The target was a cupin domain-containing protein annotated as an (S)-ureidoglycine aminohydrolase, and the sequence used may represent one domain of it. The site lay mainly on its β-strands and adjoining loops, a surface of charged, polar and hydrophobic side chains.

Target sequence: MPLERIRLDDDSSFTAPTPVGAPLGQPVAHACTAGHRNVPDGKGSTGVWECSPGQFRRQVMEAEYSYIVSGEGSFTPDDGETIEFRAGDALYFTANTQGTWTIRQAVRKTYLILG

The binder was a nanobody (VHH) of 123 residues, with this starting sequence: EVQLVESGGGLVQPGGSLRLSCAASGFTFSDFFMSWVRQAPGKGLEWVATIYSKDDDADYVDSVQGRFTISRDNAKKSLYLQMNSLRAEDTAVYYCARMVDEYESLNTDPGKRGQGTLVTVSS

Computed backbone of the complex, before any changes:
């Protein structure tokens, strides 16, 4: 199976932004991805995500490891305390995490979803 | 394979009502937030409503609050949108979506939303 390189700084490869699925108030965040693909030789998926400022509810159905390339915000699990993050941080979500994103400066992150 | 099939659209006069349905398969329906999104002619996608993983908790875009009701039947793996007091600005193709996986585009993957059902509100 071939090696795949994911460019984290290729602005031209992102999909058109669409509104997030469960926005809370204004502004309504919009998200897009670059290079979303299934992981070769395994289960899971990977890519790059961007999201404009806003607050929205999110299910993280499968475990996920993400690295924040740029921007900042927070994630508040339904059953835990708010975690602040900024560029340079990594986030690890266990499967079935439910909570709320608060994006204050547009976030770019790369993710690995562990299927 | 995730599949979502919308139905129930049609032509209706202002002030009228329609009920949209969405049949889901290929995933554990009851585990997911489910949404309706719409696309008016020449416009981008607009979020309409989300029902969370339980029937009694939902959120709506302001322009439909009090007029539309989202509901689900987990046993039938079905999502519904009751639309009352319809207005011309509600004219759009309506799509059922599993809570958008923020990593996959709704615009390019019918498996993440269905083909849509057209609602036309016109006198």
């Amino acid at each position: 199976m071939p090696l795949e390189r994911i460019r984290l700084d290729d602005d031209s490869s992102f999909t058109a932004p669409t509104p997030v699925g469960a926005p809370l108030g204004q502004p309504v965040a919009h998200a897009c991805t670059a290079g979303h693909r299934n992981v070769p030789d395994g289960k899971g998926s990977t890519g790059v995500w961007e999201c404009s400022p806003g607050q929205f509810r999110r299910q993280v159905m499968e475990a996920e490891y993400s690295y924040i390339v740029s921007g900042e915000g927070s994630f508040t699990p339904d059953d835990g305390e708010t975690i602040e993050f900024r560029a340079g941080d990594a986030l690890y979500f266990t499967a079935n995490t439910q909570g709320t994103w608060t994006i204050r400066q547009a976030v770019r992150k790369t993710y690995l979803i562990l299927g | 394979e995730v599949q979502l099939v919308e139905s129930g659209g049609g032509l209706v006069q202002p002030g009228g009502s329609l009920r949209l349905s969405c049949a889901a398969s290929g995933f554990t329906f009851s585990d997911f937030f489910m949404s309706w999104v719409r696309q008016a002619p020449g416009k981008g996608l607009e979020w309409v409503a989300t029902i969370y993983s339980k029937d009694d908790d939902a959120d709506y875009v302001d322009s439909v609050q009090g007029r539309f009701t989202i509901s689900r039947d987990n046993a039938k793996k079905s999502l519904y949108l009751q639309m009352n007091s319809l207005r011309a600005e509600d004219t759009a193709v309506y799509y059922c979506a599993r809570m958008v996986d923020e990593y996959e585009s709704l615009n390019t993957d019918p498996g993440k939303r269905g083909q849509g059902t057209l609602v036309t509100v016109s006198s």

Every structure and binding outcome described here was predicted by computation, and none was measured. Each trial ranked a variant against the parent, meaning the best design up to that point. Residues are numbered sequentially along each chain, not by an antibody scheme.

## Trial 1: positions 33 and 102

The binder with p.Phe33Leu in CDR1 and p.Glu102Leu in CDR3 was expected to bind less avidly than the parent. Binder Phe33 had rested against target Arg57, Gln59 and Gln98, with a backbone hydrogen bond to Gln59. Binder Glu102 had contacted target Trp49 and formed a salt bridge with Arg58. The variant could not be placed reliably on the target. Loss of the ring, the charge or both may have been responsible.

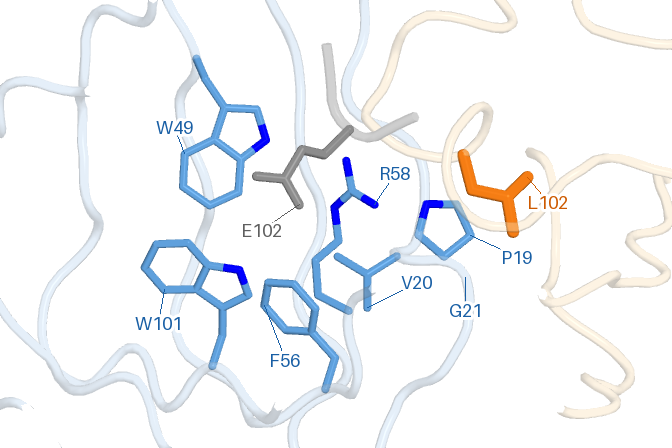
The p.Glu102Leu replacement, overlaid on the parent's pose near target Trp49, Arg58 and Trp101, with the old side chain gray, the new one orange and target residues blue. In every panel, a dashed line is a polar contact in that particular model; the text goes by what most predictions agree on, which may be fewer bonds.

## Trial 2: position 53

When p.Ser53Gly was modeled in CDR2, the stability of the complex was essentially unaffected. Binder Ser53 had only grazed target Gln98, and glycine made no consistent contact. The serine side chain apparently contributed little in this background, and the parent was retained.

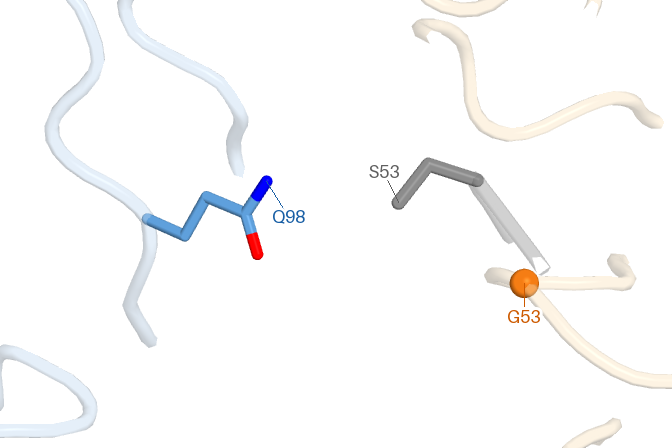
The p.Ser53Gly replacement beside target Gln98.

## Trial 3: positions 33 and 53

Bearing p.Phe33Glu and p.Ser53Gln, the binder was predicted to bind less strongly. No dependable binding arrangement emerged, and the variant was set aside. A carboxylate might seem a natural partner for target Arg57, but glutamate lacks the flat surface that binder Phe33 had presented to that residue and its neighbors. This is a plausible cause, although the longer side chain at binder position 53 may also have contributed.

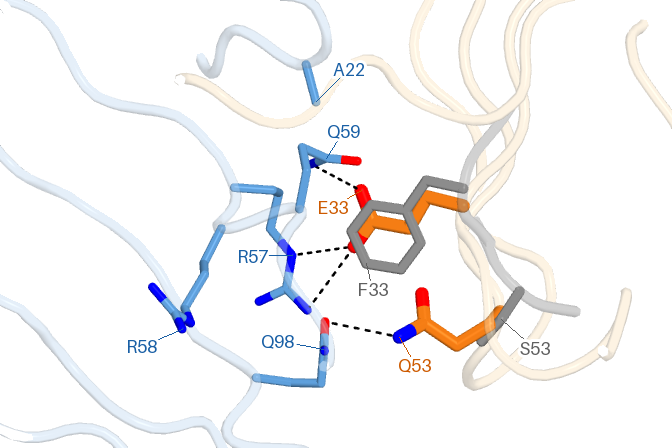
The p.Phe33Glu and p.Ser53Gln replacements with target Arg57, Arg58, Gln59 and Gln98.

## Trial 4: position 33

Taking on p.Phe33Trp gave the binder a large improvement in predicted binding. Tryptophan preserved the contacts with target Arg57, Gln59 and Gln98, including the backbone hydrogen bond to Gln59, and also reached Arg58. Arginine and glutamine have methylene segments and planar end groups that can lie against aromatic rings, so the larger indole probably covered this patch more completely. The variant became the parent.

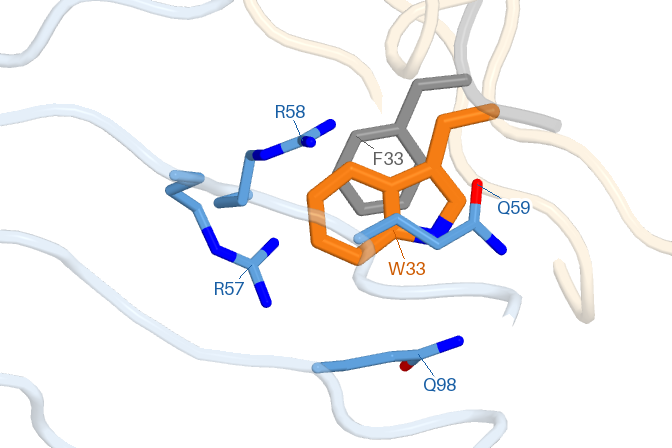
The p.Phe33Trp replacement with target Arg57, Arg58, Gln59 and Gln98.

## Trial 5: position 33

The complex with the p.Trp33Leu variant was computed to be far less tight than that of the parent. Whereas the indole had spanned target Arg57 to Gln59 and Gln98, the leucine variant had no well-defined position on the target. Leucine is hydrophobic but smaller and nonplanar, which suggested that hydrophobicity alone was insufficient here. Binder Trp33 was kept.

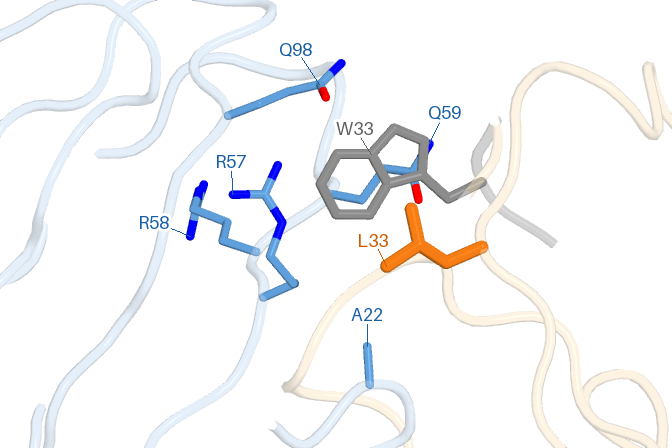
The p.Trp33Leu replacement near target Ala22, Arg57, Arg58, Gln59 and Gln98.

## Trial 6: position 33

The binder with p.Trp33Tyr was expected to bind far less avidly than the parent. Its placement was again too uncertain for new contacts to be assigned. With both tyrosine and phenylalanine ranking well below tryptophan, the patch around target Arg58 appeared to favor the size and shape of the indole over aromatic character alone. The parent was unchanged.

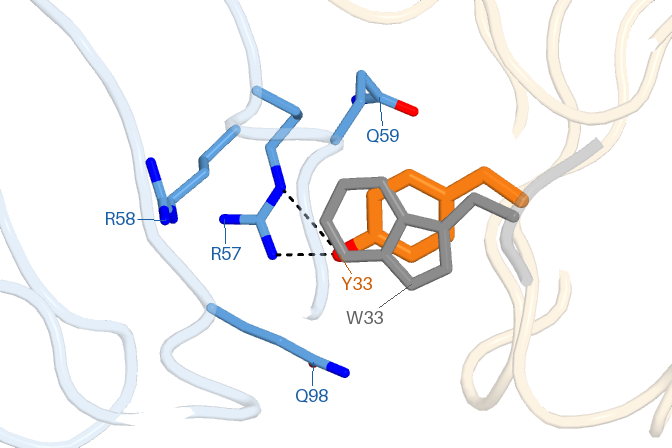
The p.Trp33Tyr replacement with target Arg57, Arg58, Gln59 and Gln98.

## Trial 7: position 102

When p.Glu102Asp was modeled, the complex was about as stable as before. The shorter acid preserved the salt bridge to target Arg58 and added packing and a backbone hydrogen bond with Trp49, while binder Met99 lost contact with target Ala22. Either length of side chain thus seemed able to deliver the negative charge. The parent kept Glu102.

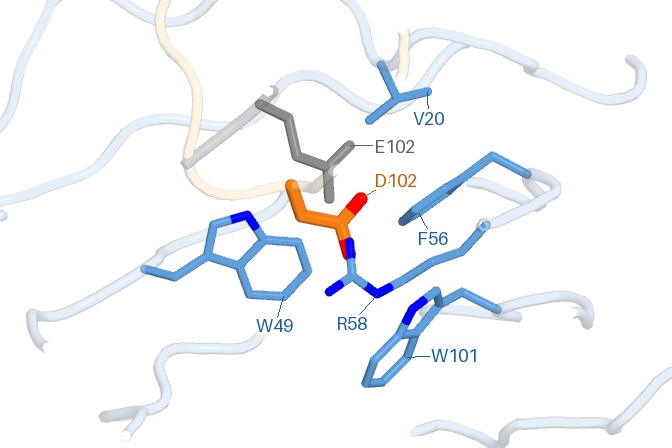
The p.Glu102Asp replacement among target Trp49, Phe56, Arg58 and Trp101.

## Trial 8: position 107

Bearing p.Asn107Glu in CDR3, the binder was predicted to bind more strongly. Asparagine had brushed target Ala16, Pro17 and Thr18, and glutamate only skimmed Thr18, so local contacts did not explain the gain.

Elsewhere, binder Trp33 and Ser53 gained hydrogen bonds to target Gln98, and binder Asp59 settled against target Leu24. Binder Val100 and Glu104 lost their packing with target Gln59 and His36, respectively. The benefit may therefore have been indirect. The replacement was carried forward.

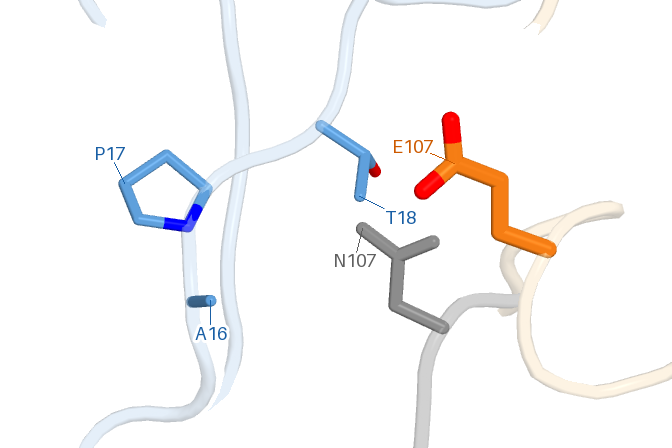
The p.Asn107Glu replacement beside target Ala16, Pro17 and Thr18.

## Trial 9: positions 32 and 50

Taking on p.Phe32Thr in CDR1 and p.Thr50Trp in CDR2 led to a predicted loss of binding strength. Binder Thr32 still contacted target Met61, as phenylalanine had. Binder Thr50 had lightly touched target Gly21 and Ala22, whereas tryptophan lay against Ala22 and Pro23. The binder's framework residue Trp47 lost its own contacts with those residues and its hydrogen bond to the target Gly21 backbone. The new indole may have displaced a useful neighbor, although the replacements were not tested separately. Neither was kept.

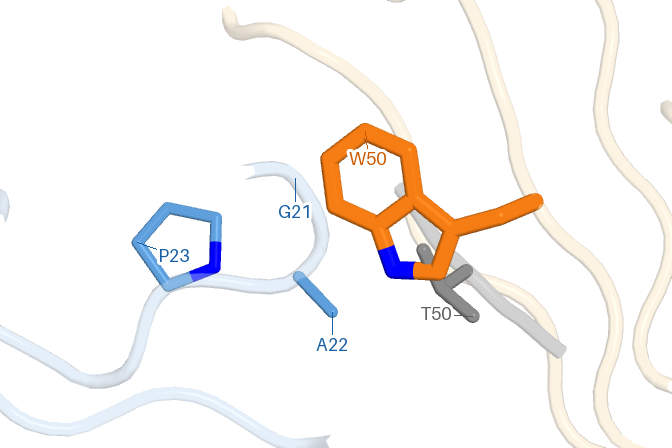
The p.Thr50Trp replacement with target Gly21, Ala22 and Pro23.

## Trial 10: position 102

The p.Glu102Asn variant was computed to bind less tightly than the parent. In the current parent, Glu102 formed salt bridges with target Arg58 and Lys109 and engaged target Trp49 and Trp101 through packing and hydrogen bonds, despite lying near the like-charged Glu64. Asparagine made only marginal contact with target Arg58 and Glu64.

The binder shifted, gaining contacts at target Gly21 and Ala22 but losing hydrogen bonds to Gln98 and packing against Leu24. Because the similarly sized aspartate had been tolerated in an earlier parent, loss of charge was the likely cause. Glutamate was retained.

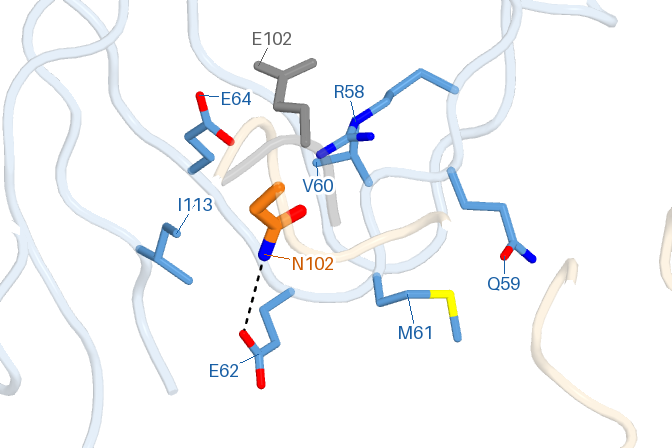
The p.Glu102Asn replacement with target Arg58, Glu64 and nearby residues.

## Trial 11: position 106

The binder with p.Leu106Trp in CDR3 was expected to bind more avidly than the parent. Leucine had made no persistent contact with the target, whereas tryptophan reached target Gly21. Glycine leaves its backbone accessible, and a flat ring lying against it probably extended the interface. This variant became the parent.

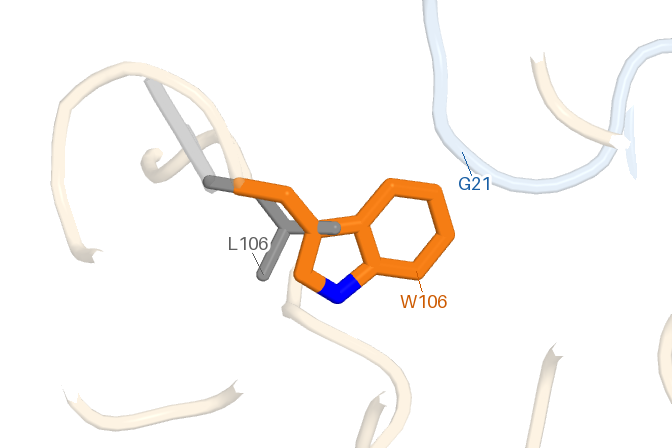
The p.Leu106Trp replacement beside target Gly21.

## Trial 12: position 54

When p.Lys54Tyr was modeled in CDR2, the complex was greatly destabilized. Lysine had no regular partner on the target, and tyrosine scarcely reached target Gln98, so direct contacts did not account for the size of the effect. Elsewhere, binder Trp33 lost its hydrogen bond to target Gln98, binder Asp59 its contact with target Leu24, and binder Asp101 its salt bridge to target Arg58. An indirect effect on loop shape or charge balance was possible. The parent kept Lys54.

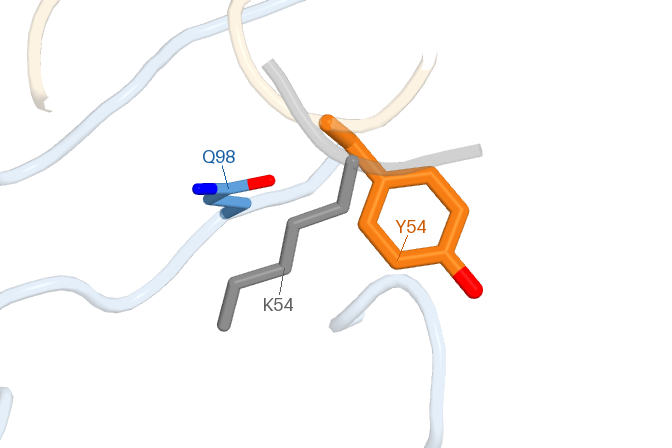
The p.Lys54Tyr replacement near target Gln98.

## Trial 13: positions 53 and 106

Bearing p.Ser53Thr and p.Trp106Tyr, the binder was predicted to bind more strongly. Threonine preserved the serine's hydrogen bond to target Gln98 while adding a methyl group that could restrict its motion. Tyrosine maintained the ring contact with target Gly21 and added a hydrogen bond to that residue's backbone. The new bond offered a plausible explanation, but the gain could not be assigned to either replacement alone. Both were carried forward.

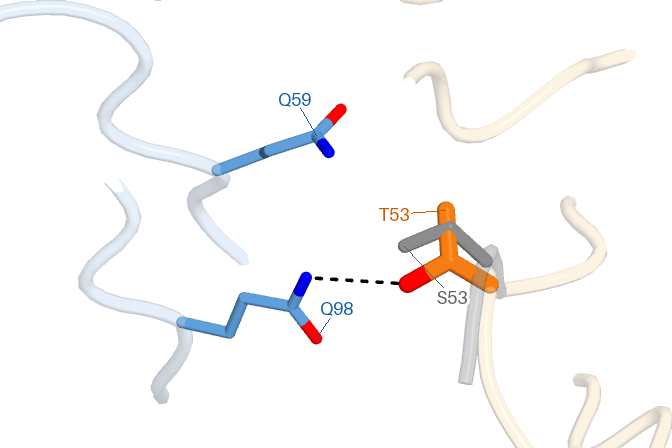
The p.Ser53Thr replacement with target Gln59 and Gln98.

## Trial 14: position 105

Taking on p.Ser105Asp in CDR3 weakened predicted binding. Serine had rested against target Thr18, and aspartate formed a hydrogen bond with it instead. Binder Tyr103 gained packing with target Lys109, but binder Met99 lost contact with target Gly21. Binder Asp101 lost its salt bridge to target Arg58, along with its unfavorable proximity to Glu64. Another carboxylate in this already acidic loop may have rearranged it at a cost greater than the new bond's worth. Serine was retained.

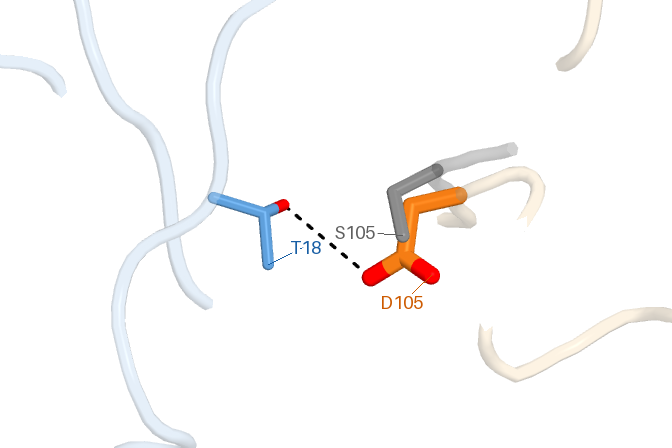
The p.Ser105Asp replacement beside target Thr18.

## Trial 15: position 50

The complex with the p.Thr50Leu variant was computed to be less tight than that of the parent. Faint contacts with target Gly21 and Ala22 gave way to similarly faint ones with Ala22 and Arg57, and binder Trp47 lost its hydrogen bond to the target Gly21 backbone. The same bond had disappeared in trial 9, suggesting that bulk at binder position 50 interfered with the framework's approach to this loop. The parent was unchanged.

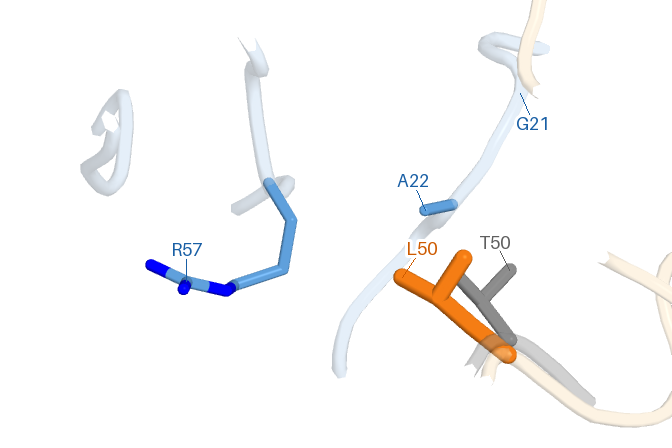
The p.Thr50Leu replacement with target Gly21, Ala22 and Arg57.

## Trial 16: positions 33 and 103

The binder with p.Trp33Gln and the CDR3 replacement p.Tyr103Asn was expected to bind far less avidly than the parent. Binder Tyr103 had nestled among target Thr33, Trp49, Glu64, Tyr111 and Ile113, with hydrogen bonds to Arg58, Glu64 and Lys109. Binder Trp33 had covered the patch around target Gln59. With amides replacing both rings, no reliable complex was obtained, and the variant was dropped. Other replacements of binder Trp33 had been very damaging alone, so the share due to Tyr103 remained unresolved.

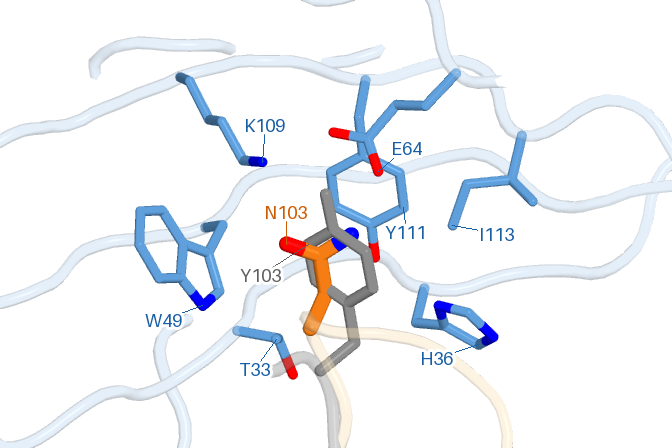
The p.Tyr103Asn replacement among target Thr33, Trp49, Glu64, Lys109, Tyr111 and Ile113.

## Trial 17: positions 52 and 102

When p.Tyr52Arg in CDR2 was modeled with p.Glu102Leu, the complex was greatly destabilized. Binder Tyr52 had lain against target Arg57 and hydrogen-bonded to it. Arginine kept contact but brought positive charges together, although it also formed a salt bridge with target Asp78. Binder Leu102 retained none of the glutamate's interactions.

The binder moved, and its Asp59 left target Leu24 for Ala22 and a salt bridge with Arg57. Binder Trp47 and Thr53 lost their hydrogen bonds to the target. Charge repulsion and loss of the acid could both have contributed, and neither replacement was kept.

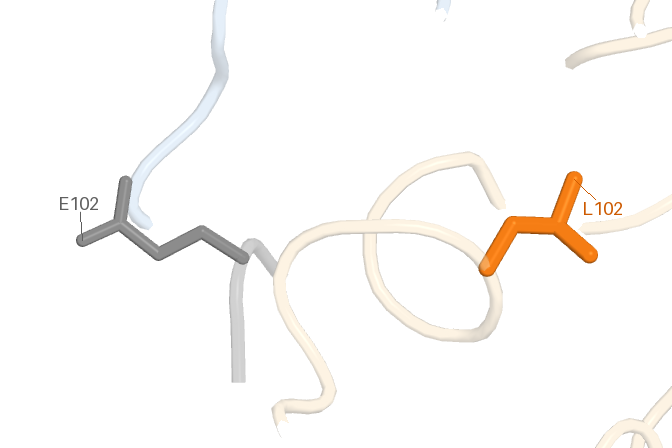
The p.Glu102Leu replacement, with the parent overlaid on the variant's pose and no target residue near enough to be drawn.

## Trial 18: position 52

Bearing p.Tyr52Phe, the binder was predicted to bind less strongly. The ring still lay against target Arg57, but the hydrogen bond to it was gone. Since the two residues differ only by a hydroxyl, that bond probably contributed to binding. Tyrosine was retained.

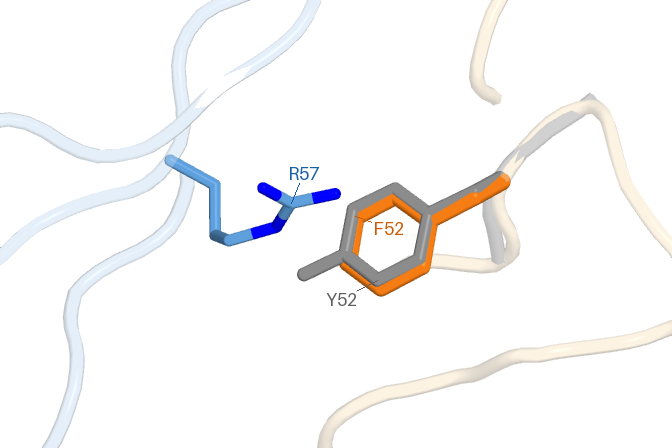
The p.Tyr52Phe replacement beside target Arg57.

## Final design and target preferences

The best design was the variant from trial 13. It differed from the start by p.Phe33Trp, p.Ser53Thr, p.Leu106Tyr and p.Asn107Glu, ranked far above it in predicted binding, and had a confidently modeled interface.

Final sequence: EVQLVESGGGLVQPGGSLRLSCAASGFTFSDFWMSWVRQAPGKGLEWVATIYTKDDDADYVDSVQGRFTISRDNAKKSLYLQMNSLRAEDTAVYYCARMVDEYESYETDPGKRGQGTLVTVSS

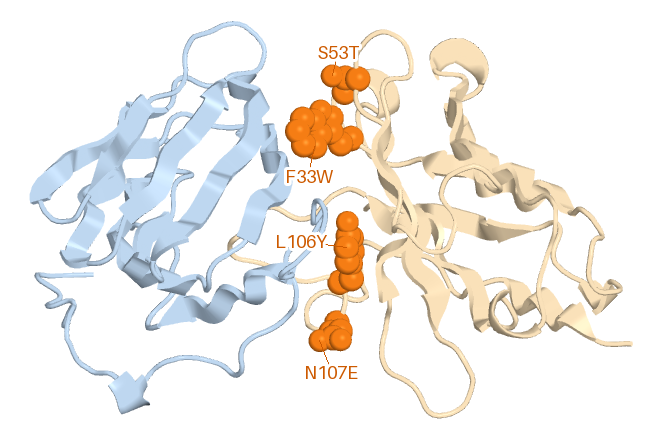
The whole final complex, with the target pale blue, the binder pale orange and side chains that differ from the start shown as orange spheres.

The predictions favored a binder that met the target's polar strand surface with aromatic rings and a well-placed acid. The clearest preferences were tryptophan at binder position 33, across target Arg57 to Gln59 and Gln98, a carboxylate at 102 facing target Arg58, and tyrosine at 52 against target Arg57. Binder Tyr103 made extensive contacts, although it was never replaced alone. At target Gly21, an aromatic residue at binder position 106 was favored, with Tyr106 and Thr53 together ranking best. Binder Glu107 helped without a clear direct contact.

The predictions disfavored smaller side chains at binder position 33, neutral ones at 102, aspartate at 105 and tyrosine in place of Lys54. They also favored keeping position 50 small, apparently so that framework Trp47 could maintain its hydrogen bond to the target backbone at Gly21.